# Substitutions in an antibody Fv against MraZ

Target, cell division protein MraZ from Streptococcus sanguinis: MSNFIETFQERMRANRQLLIDDAVNRERQNCIFISAKMLLEAKVDEEKIVLLLQKYWDLRPSEVRDYINFTKNRG

Starting Fv: VH: QVQLVQSGAEVKKPGSSVKVSCKASGGNFYYHQTSWVRQAPGQGLEWMGRINRFMGTENYAQKFQGRVTITADKSTSTAYMELSSLRSEDTAVYYCARDNYTDGGSGYGWAYWGQGTLVTVSS VL: DIQMTQSPSSVSASVGDRVTITCRASQGGLIDVAWYQQTPGKAPKLLIYAASHLASGVPSRFSGSGSGTDFTLTISSLQPEDFATYYCQQEYDDPYTFGPGTKVDIK

Predicted starting complex, target first:
């Protein structure tokens, strides 16, 4: 009985952590997307957008380009 | 913890294609960048490409452009790498790896690796 | 593409020795260098990310340093289980290139 209860509690903690991790990652990506969108709408030069997102979001150049392209393609 | 389990070893003929799978347990690939890396016998590690399924983006090393396709299936938490027009020099162990953004890192470094899949291309 | 080189290509050392491996990038400004340990027949294991951050569960005898073009992995006191090949990798821009590796043999 106690082994089953402990195992269940461990599975519930693991499941909550996975849900939290997914939600945090989703919201981080949404915030970066909004940042890219604001800069594009403000007509900031794309090379400067790359530098700003790298600096403030700790992103690789490849990742920033993905966000810029995603923002442009969502229209 | 995330575990990546890859499909089994394959023996292929030149000119054919191979599709290697990488299933995540305890996580998924949808909100994460997944990379594929290969290692020929006695050689170093060679990055092939990456996918971010949420962003709908793929990037491939120029060497593999036109021959490699990387995909991911959210419902099964599985990533795939397909390599076509196989040659003998494509004989290698193929690894999948996932980033660790949610482990408190800045998105650098790949903490989660599959066990590797040996693909042998022989006539 | 950013090319990564490593030095030395191999080293033989005794248990307890300090071992230093260097990695050099063909372009400057990098901060996103990772170090991996690989034993024969196994997947690479992350040791260091972002040039100097120790990965979870990695012994403190491993450390990383460097910026720009020059990066160093140090093993302060070599142990028998440290027999492996060590790879640096830049994760700054596509393609995420690896160095050619450094083989560490235990005498």

The site is mostly helical. It includes acidic Asp21 and Asp22, a loop carrying Asp58 and Arg60, and aromatic Tyr67 and Phe70. Initially, heavy CDR-H1 lies against Asp22, CDR-H2 covers the aromatic patch, and CDR-H3 meets light CDR-L3 around Arg60.

Binder residues are labelled heavy or light, and unlabelled residues belong to the target. Numbering is sequential along each chain. All structures and binding effects here come from prediction, not laboratory testing. Each step modifies the parent, the best design so far.

## Step 1: heavy Gly26→Ser, Phe54→Leu, Tyr108→Glu; light Glu91→Met

The binder with these substitutions is predicted to be comparable to the parent, which stays. In the parent, heavy Tyr108 rests against Asp58 and Arg60, and light Glu91 pairs with Arg60. The variant cannot be placed reliably, so contacts do not explain the tolerance.

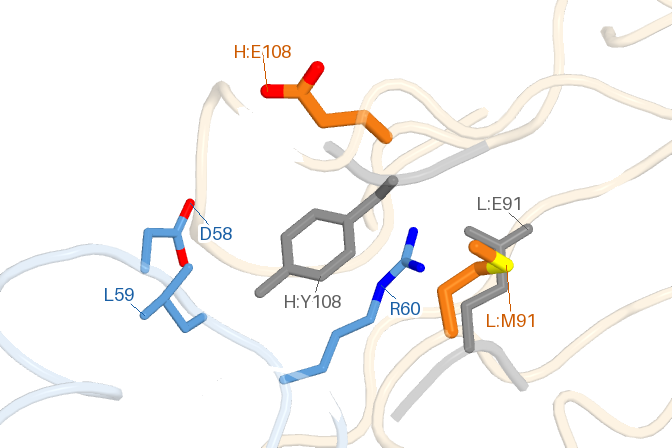
Heavy Tyr108→Glu and light Glu91→Met on the parent's pose, with old side chains gray, new ones orange, and target Asp58, Leu59 and Arg60 blue. Dashes in these pictures mark polar contacts in a single prediction; only those that persist from model to model count as bonds in the text.

## Step 2: heavy Arg50→Gly, Asn52→Tyr, Tyr108→Trp; light Asp32→Gln

This mutant is modelled as affinity-reducing and is dropped. Glycine cannot reproduce the salt bridge from heavy Arg50 to Asp66, a possible cost, but the pose is uncertain and no substitution is isolated.

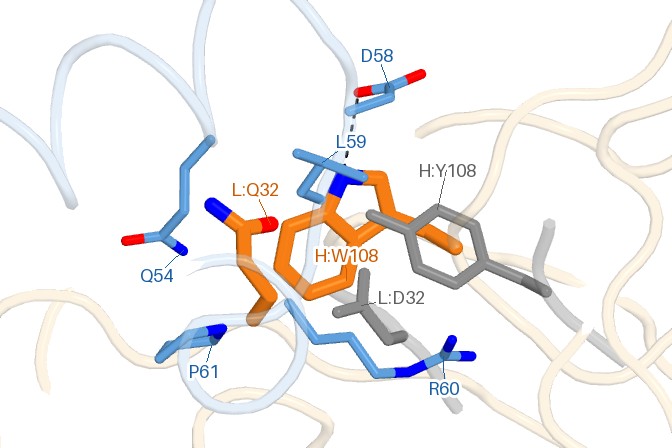
Heavy Tyr108→Trp and light Asp32→Gln near target Asp58, Arg60 and Pro61.

## Step 3: heavy Asn52→Ala

The predicted effect on binding is neutral, and the parent stays. Heavy Asn52 only grazes Gln29, so its amide probably contributes little here, though the variant has no dependable pose.

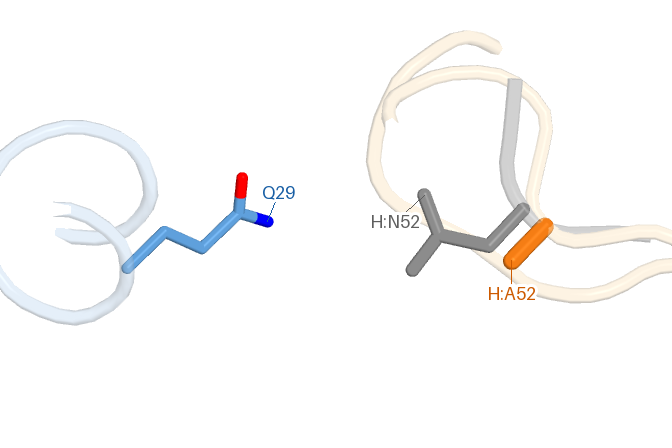
Heavy Asn52→Ala beside target Gln29.

## Step 4: heavy Tyr31→Leu, Arg50→Gln, Tyr101→Asn; light Glu91→Asp

This binder is predicted to be weaker than the parent and is discarded. It gives up the heavy Tyr31 ring against Asp22, Asn25 and Arg26, removes the charge facing Asp66, and shortens the acid facing Arg60. Without a reliable pose, any of these could matter.

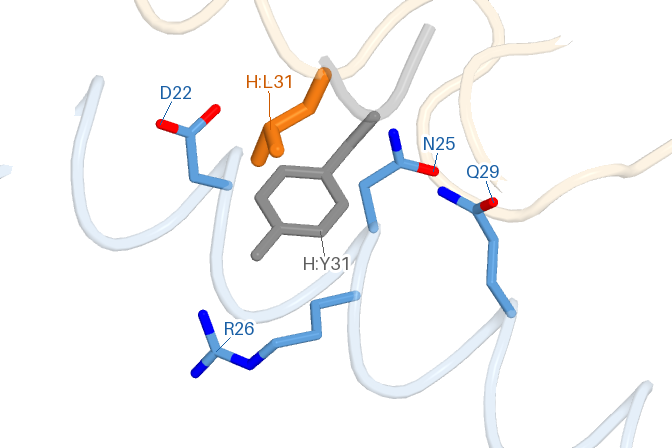
Heavy Tyr31→Leu on the parent's pose, with target Asp22, Asn25, Arg26 and Gln29.

## Step 5: heavy Thr102→Val

The prediction classes this mutant as affinity-neutral, and it is not kept. Heavy Thr102 hardly reaches Asp21, suggesting a dispensable hydroxyl, although the valine's placement is uncertain.

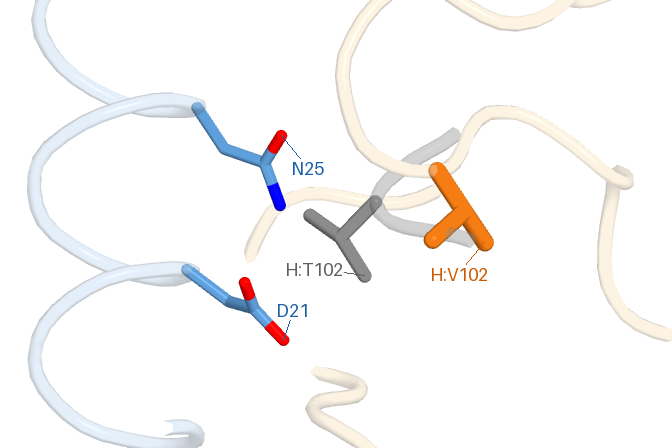
Heavy Thr102→Val near target Asp21 and Asn25.

## Step 6: light Tyr92→His

The computed effect on binding is favorable, and this variant becomes the parent. Histidine keeps the packing against Pro61 but loses tyrosine's hydrogen bond to Gln54. Elsewhere, heavy Asp99 gains a salt bridge to Arg60, so the smaller ring may let neighbouring loops settle better.

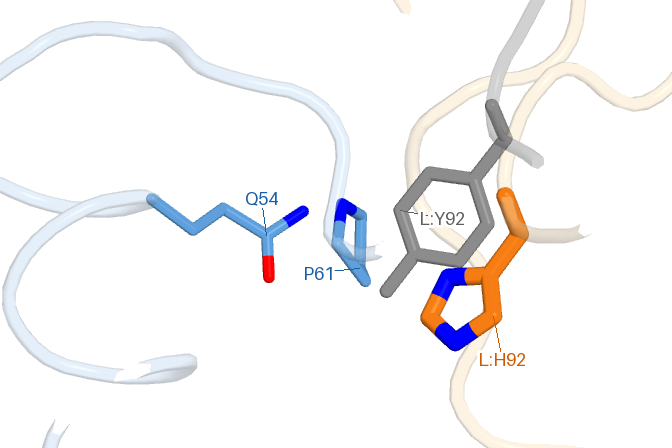
Light Tyr92→His with target Gln54 and Pro61.

## Step 7: heavy Asn28→Ser, Asp99→Glu, Asp103→Gly; light Glu91→Gln

This binder is predicted to be stronger than the parent and replaces it. The pose shifts, and heavy Ser28 hydrogen-bonds to Asp22, which the parent's asparagine only brushes. Heavy Glu99 keeps the Arg60 salt bridge without aspartate's close approach to Glu63, plausibly easing repulsion.

Light Gln91 gives up its predecessor's Arg60 salt bridge, while heavy position 103 still makes no steady contact. The heavy Tyr31 backbone gains a bond to Asp22. Credit belongs to the set.

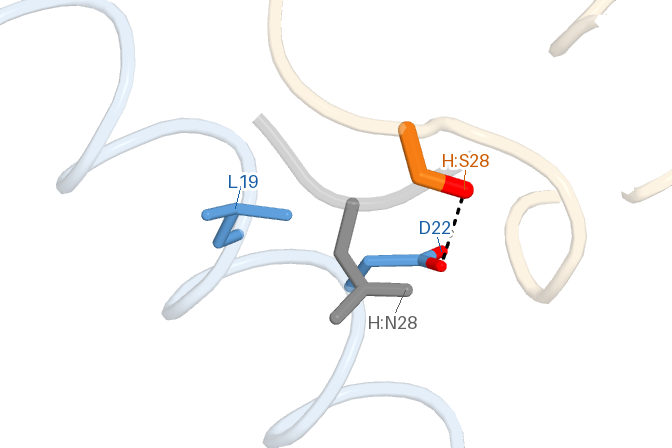
Heavy Asn28→Ser with target Leu19 and Asp22, the old binder laid onto the new pose.

## Step 8: heavy Tyr31→Asn, Thr34→Ile, Met55→Leu; light Asp32→Tyr

This mutant is modelled as affinity-enhancing and becomes the parent. Heavy Asn31 retains the backbone bonds to Asp22 and Gln29 and adds a side-chain bond to Asp22. Light Tyr32 hydrogen-bonds to Asp58 and lies against Asp58, Arg60 and Pro61, whereas aspartate merely skims Arg60.

Heavy Leu55 covers the same patch as methionine, and heavy position 34 stays out of contact. The added interactions may explain the gain, but their shares are unknown.

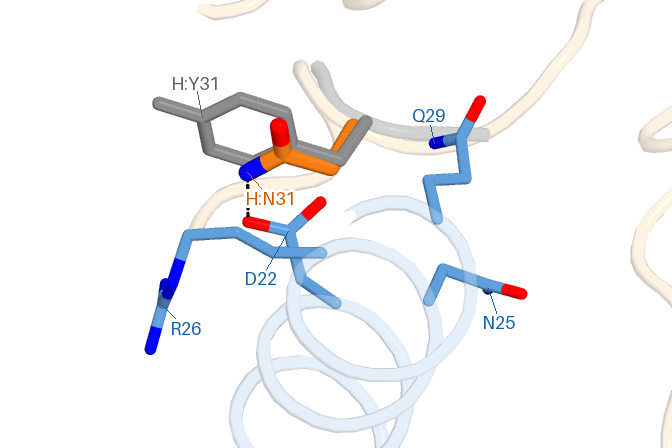
Heavy Tyr31→Asn with target Asp22, Asn25, Arg26 and Gln29.

## Step 9: heavy Tyr101→Asp

The predicted effect on binding is strongly unfavorable, so the parent stays. Tyrosine packs against Arg28 and Asp58 and hydrogen-bonds to the latter. Aspartate makes no lasting contact, probably because it is too short and shares the charge of Asp58. CDR-H1 also loses contacts with Asp21 and Asp22.

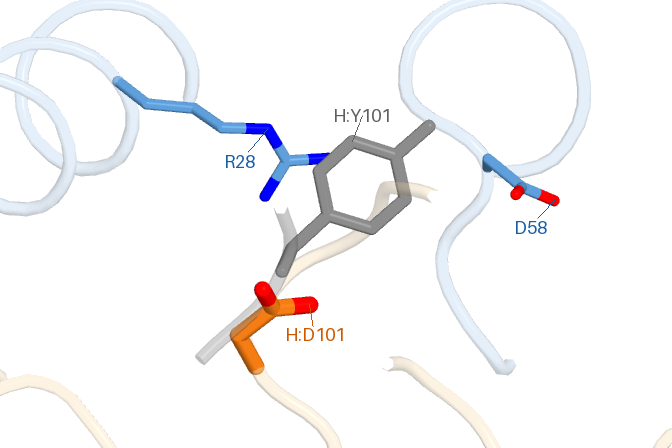
Heavy Tyr101→Asp with target Arg28 and Asp58.

## Step 10: heavy Phe29→Leu, Tyr30→Asn, Arg50→Lys; light Tyr96→Phe

This binder is expected to be weaker than the parent and is set aside. Light Phe96 lacks the hydroxyl that bonds to Ser62. Heavy Lys50 loses arginine's bond to the Ser62 backbone and puts positive charge near Arg60. Heavy position 30 also releases Asp22. Each is a plausible cost.

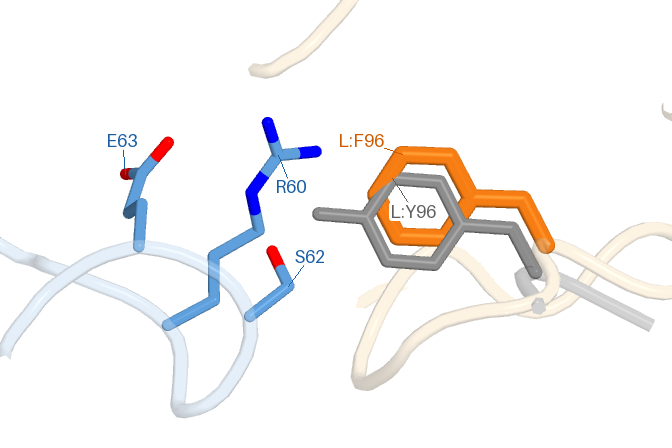
Light Tyr96→Phe with target Arg60, Ser62 and Glu63.

## Step 11: heavy Phe29→Leu, Tyr30→Phe, Phe54→His, Tyr101→Asn

The prediction classes this mutant as affinity-reducing, and it is dropped. Heavy His54 gains a hydrogen bond to Asn30 but leaves Phe70, and heavy position 30 loses its backbone bond to Asp22. Heavy Asn101 loses Asp58 and scarcely reaches Arg28, echoing step 9 without isolating the cause.

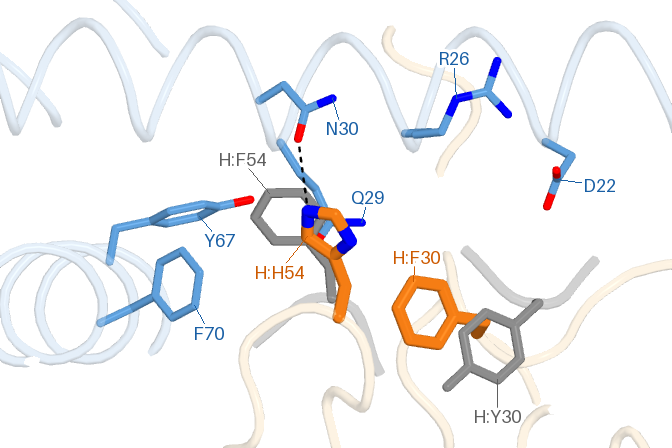
Heavy Phe54→His and Tyr30→Phe with target Asp22, Gln29, Asn30 and Phe70.

## Step 12: heavy Gly27→Arg, Arg50→Leu, Phe54→Tyr, Glu99→Pro

The computed effect on binding is strongly unfavorable, and the parent stays. Heavy Pro99 cannot form the Arg60 salt bridge, heavy Leu50 loses the Ser62 bond, and heavy Arg27 finds no steady partner. Heavy Tyr54 gains a bond to Asn30, apparently too little to offset these changes and lost CDR-H1 bonds to Asp22.

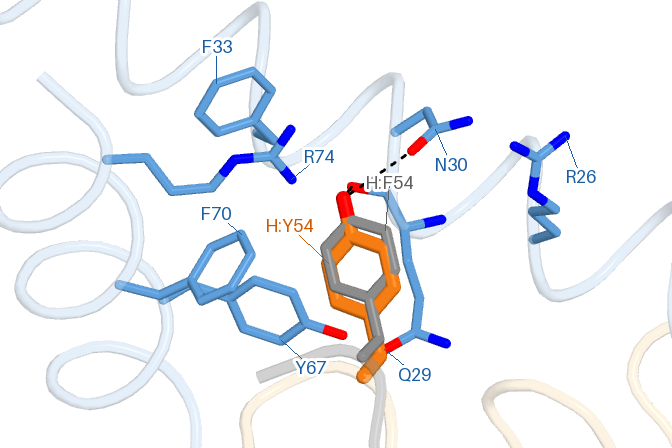
Heavy Phe54→Tyr with target Gln29, Asn30, Tyr67 and Phe70.

## Step 13: heavy Asn31→Met, Glu99→Asn, Tyr108→Ile; light Asp93→Glu

This binder is predicted to be weaker than the parent and is discarded. Heavy Met31 loses Asp22, heavy Asn99 reduces the Arg60 salt bridge to a hydrogen bond, and heavy Ile108 loses tyrosine's contacts with Arg28, Asp58 and Arg60. A new salt bridge from light Glu93 to Arg65 seemingly cannot compensate.

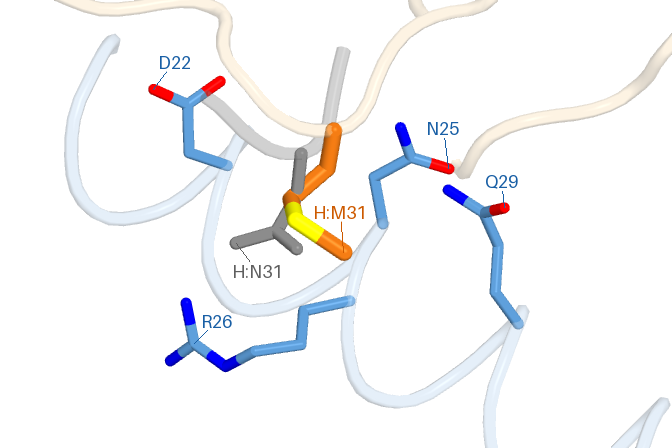
Heavy Asn31→Met with target Asp22, Asn25, Arg26 and Gln29.

## Step 14: heavy Leu55→Ser

This mutant is modelled as sharply affinity-reducing and is not kept. Leucine spans Asp66, Tyr67 and Phe70, while small, polar serine reaches only Phe70. The pose shifts and CDR-H1 bonds to Asp22 disappear, suggesting that this hydrophobic packing helps position the whole Fv.

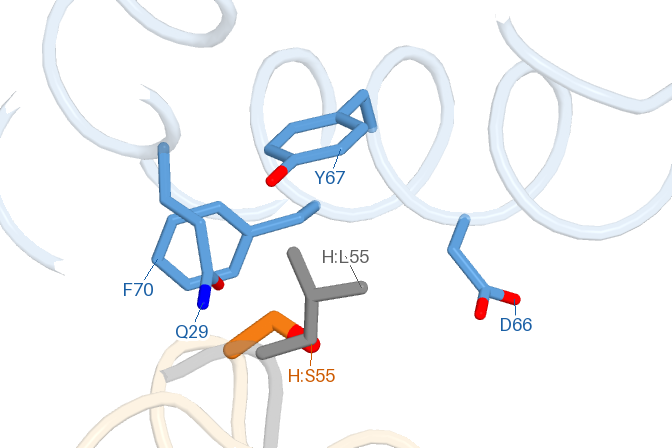
Heavy Leu55→Ser with target Asp66, Tyr67 and Phe70.

## Step 15: heavy Asn31→Ser

The predicted effect on binding is strongly unfavorable, so the parent stays. Serine still hydrogen-bonds to Asp22, but its packing and backbone bond move from Asp22 to Asn25. Heavy Tyr30 loses Asp22, and heavy His32 loses Asp21. Asparagine's length and shape may therefore seat the loop in a way that a hydrogen bond alone does not.

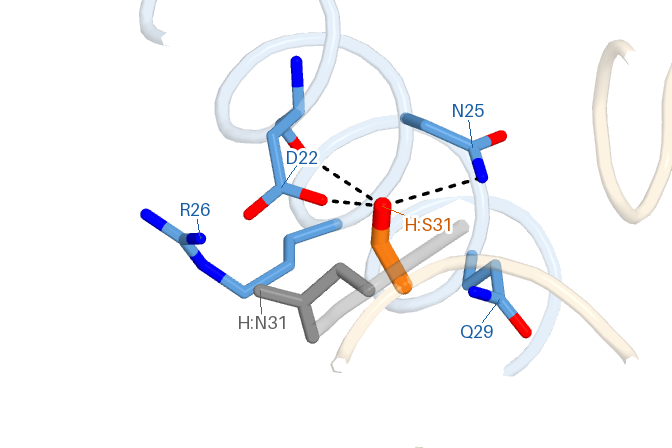
Heavy Asn31→Ser with target Asp22, Asn25, Arg26 and Gln29.

## The resulting design

The best design comes from step 8. It carries heavy Asn28→Ser, Tyr31→Asn, Thr34→Ile, Met55→Leu, Asp99→Glu and Asp103→Gly, with light Asp32→Tyr, Glu91→Gln and Tyr92→His. It is predicted to bind far better than the start, with moderate confidence in the interface.

Final Fv: VH: QVQLVQSGAEVKKPGSSVKVSCKASGGSFYNHQISWVRQAPGQGLEWMGRINRFLGTENYAQKFQGRVTITADKSTSTAYMELSSLRSEDTAVYYCARENYTGGGSGYGWAYWGQGTLVTVSS VL: DIQMTQSPSSVSASVGDRVTITCRASQGGLIYVAWYQQTPGKAPKLLIYAASHLASGVPSRFSGSGSGTDFTLTISSLQPEDFATYYCQQQHDDPYTFGPGTKVDIK

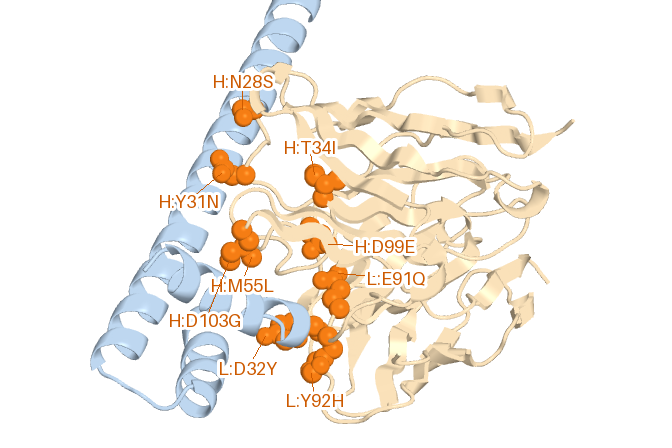
The whole complex, with the target pale blue, the binder pale orange, and side chains that differ from the start as orange spheres.

## What this target wants

The predictions most clearly favor asparagine at heavy 31 against Asp22, a sizeable hydrophobic side chain at heavy 55 against Tyr67 and Phe70, and tyrosine at heavy 101 against Arg28 and Asp58. They also prefer histidine to tyrosine at light 92, beside Pro61.

Grouped substitutions give less certain support to serine at heavy 28 for Asp22, glutamate at heavy 99 for Arg60, arginine at heavy 50 for the Ser62 backbone, and tyrosines at heavy 108, light 32 and light 96 along the stretch from Asp58 to Ser62.

The predictions disfavor smaller side chains at heavy 31, 55 and 101, and changes that unseat CDR-H1. Every variant of the best design loses the backbone bond from heavy 31 to Asp22, even when the substitution lies in another loop, so a new local contact should be weighed against what shifts elsewhere.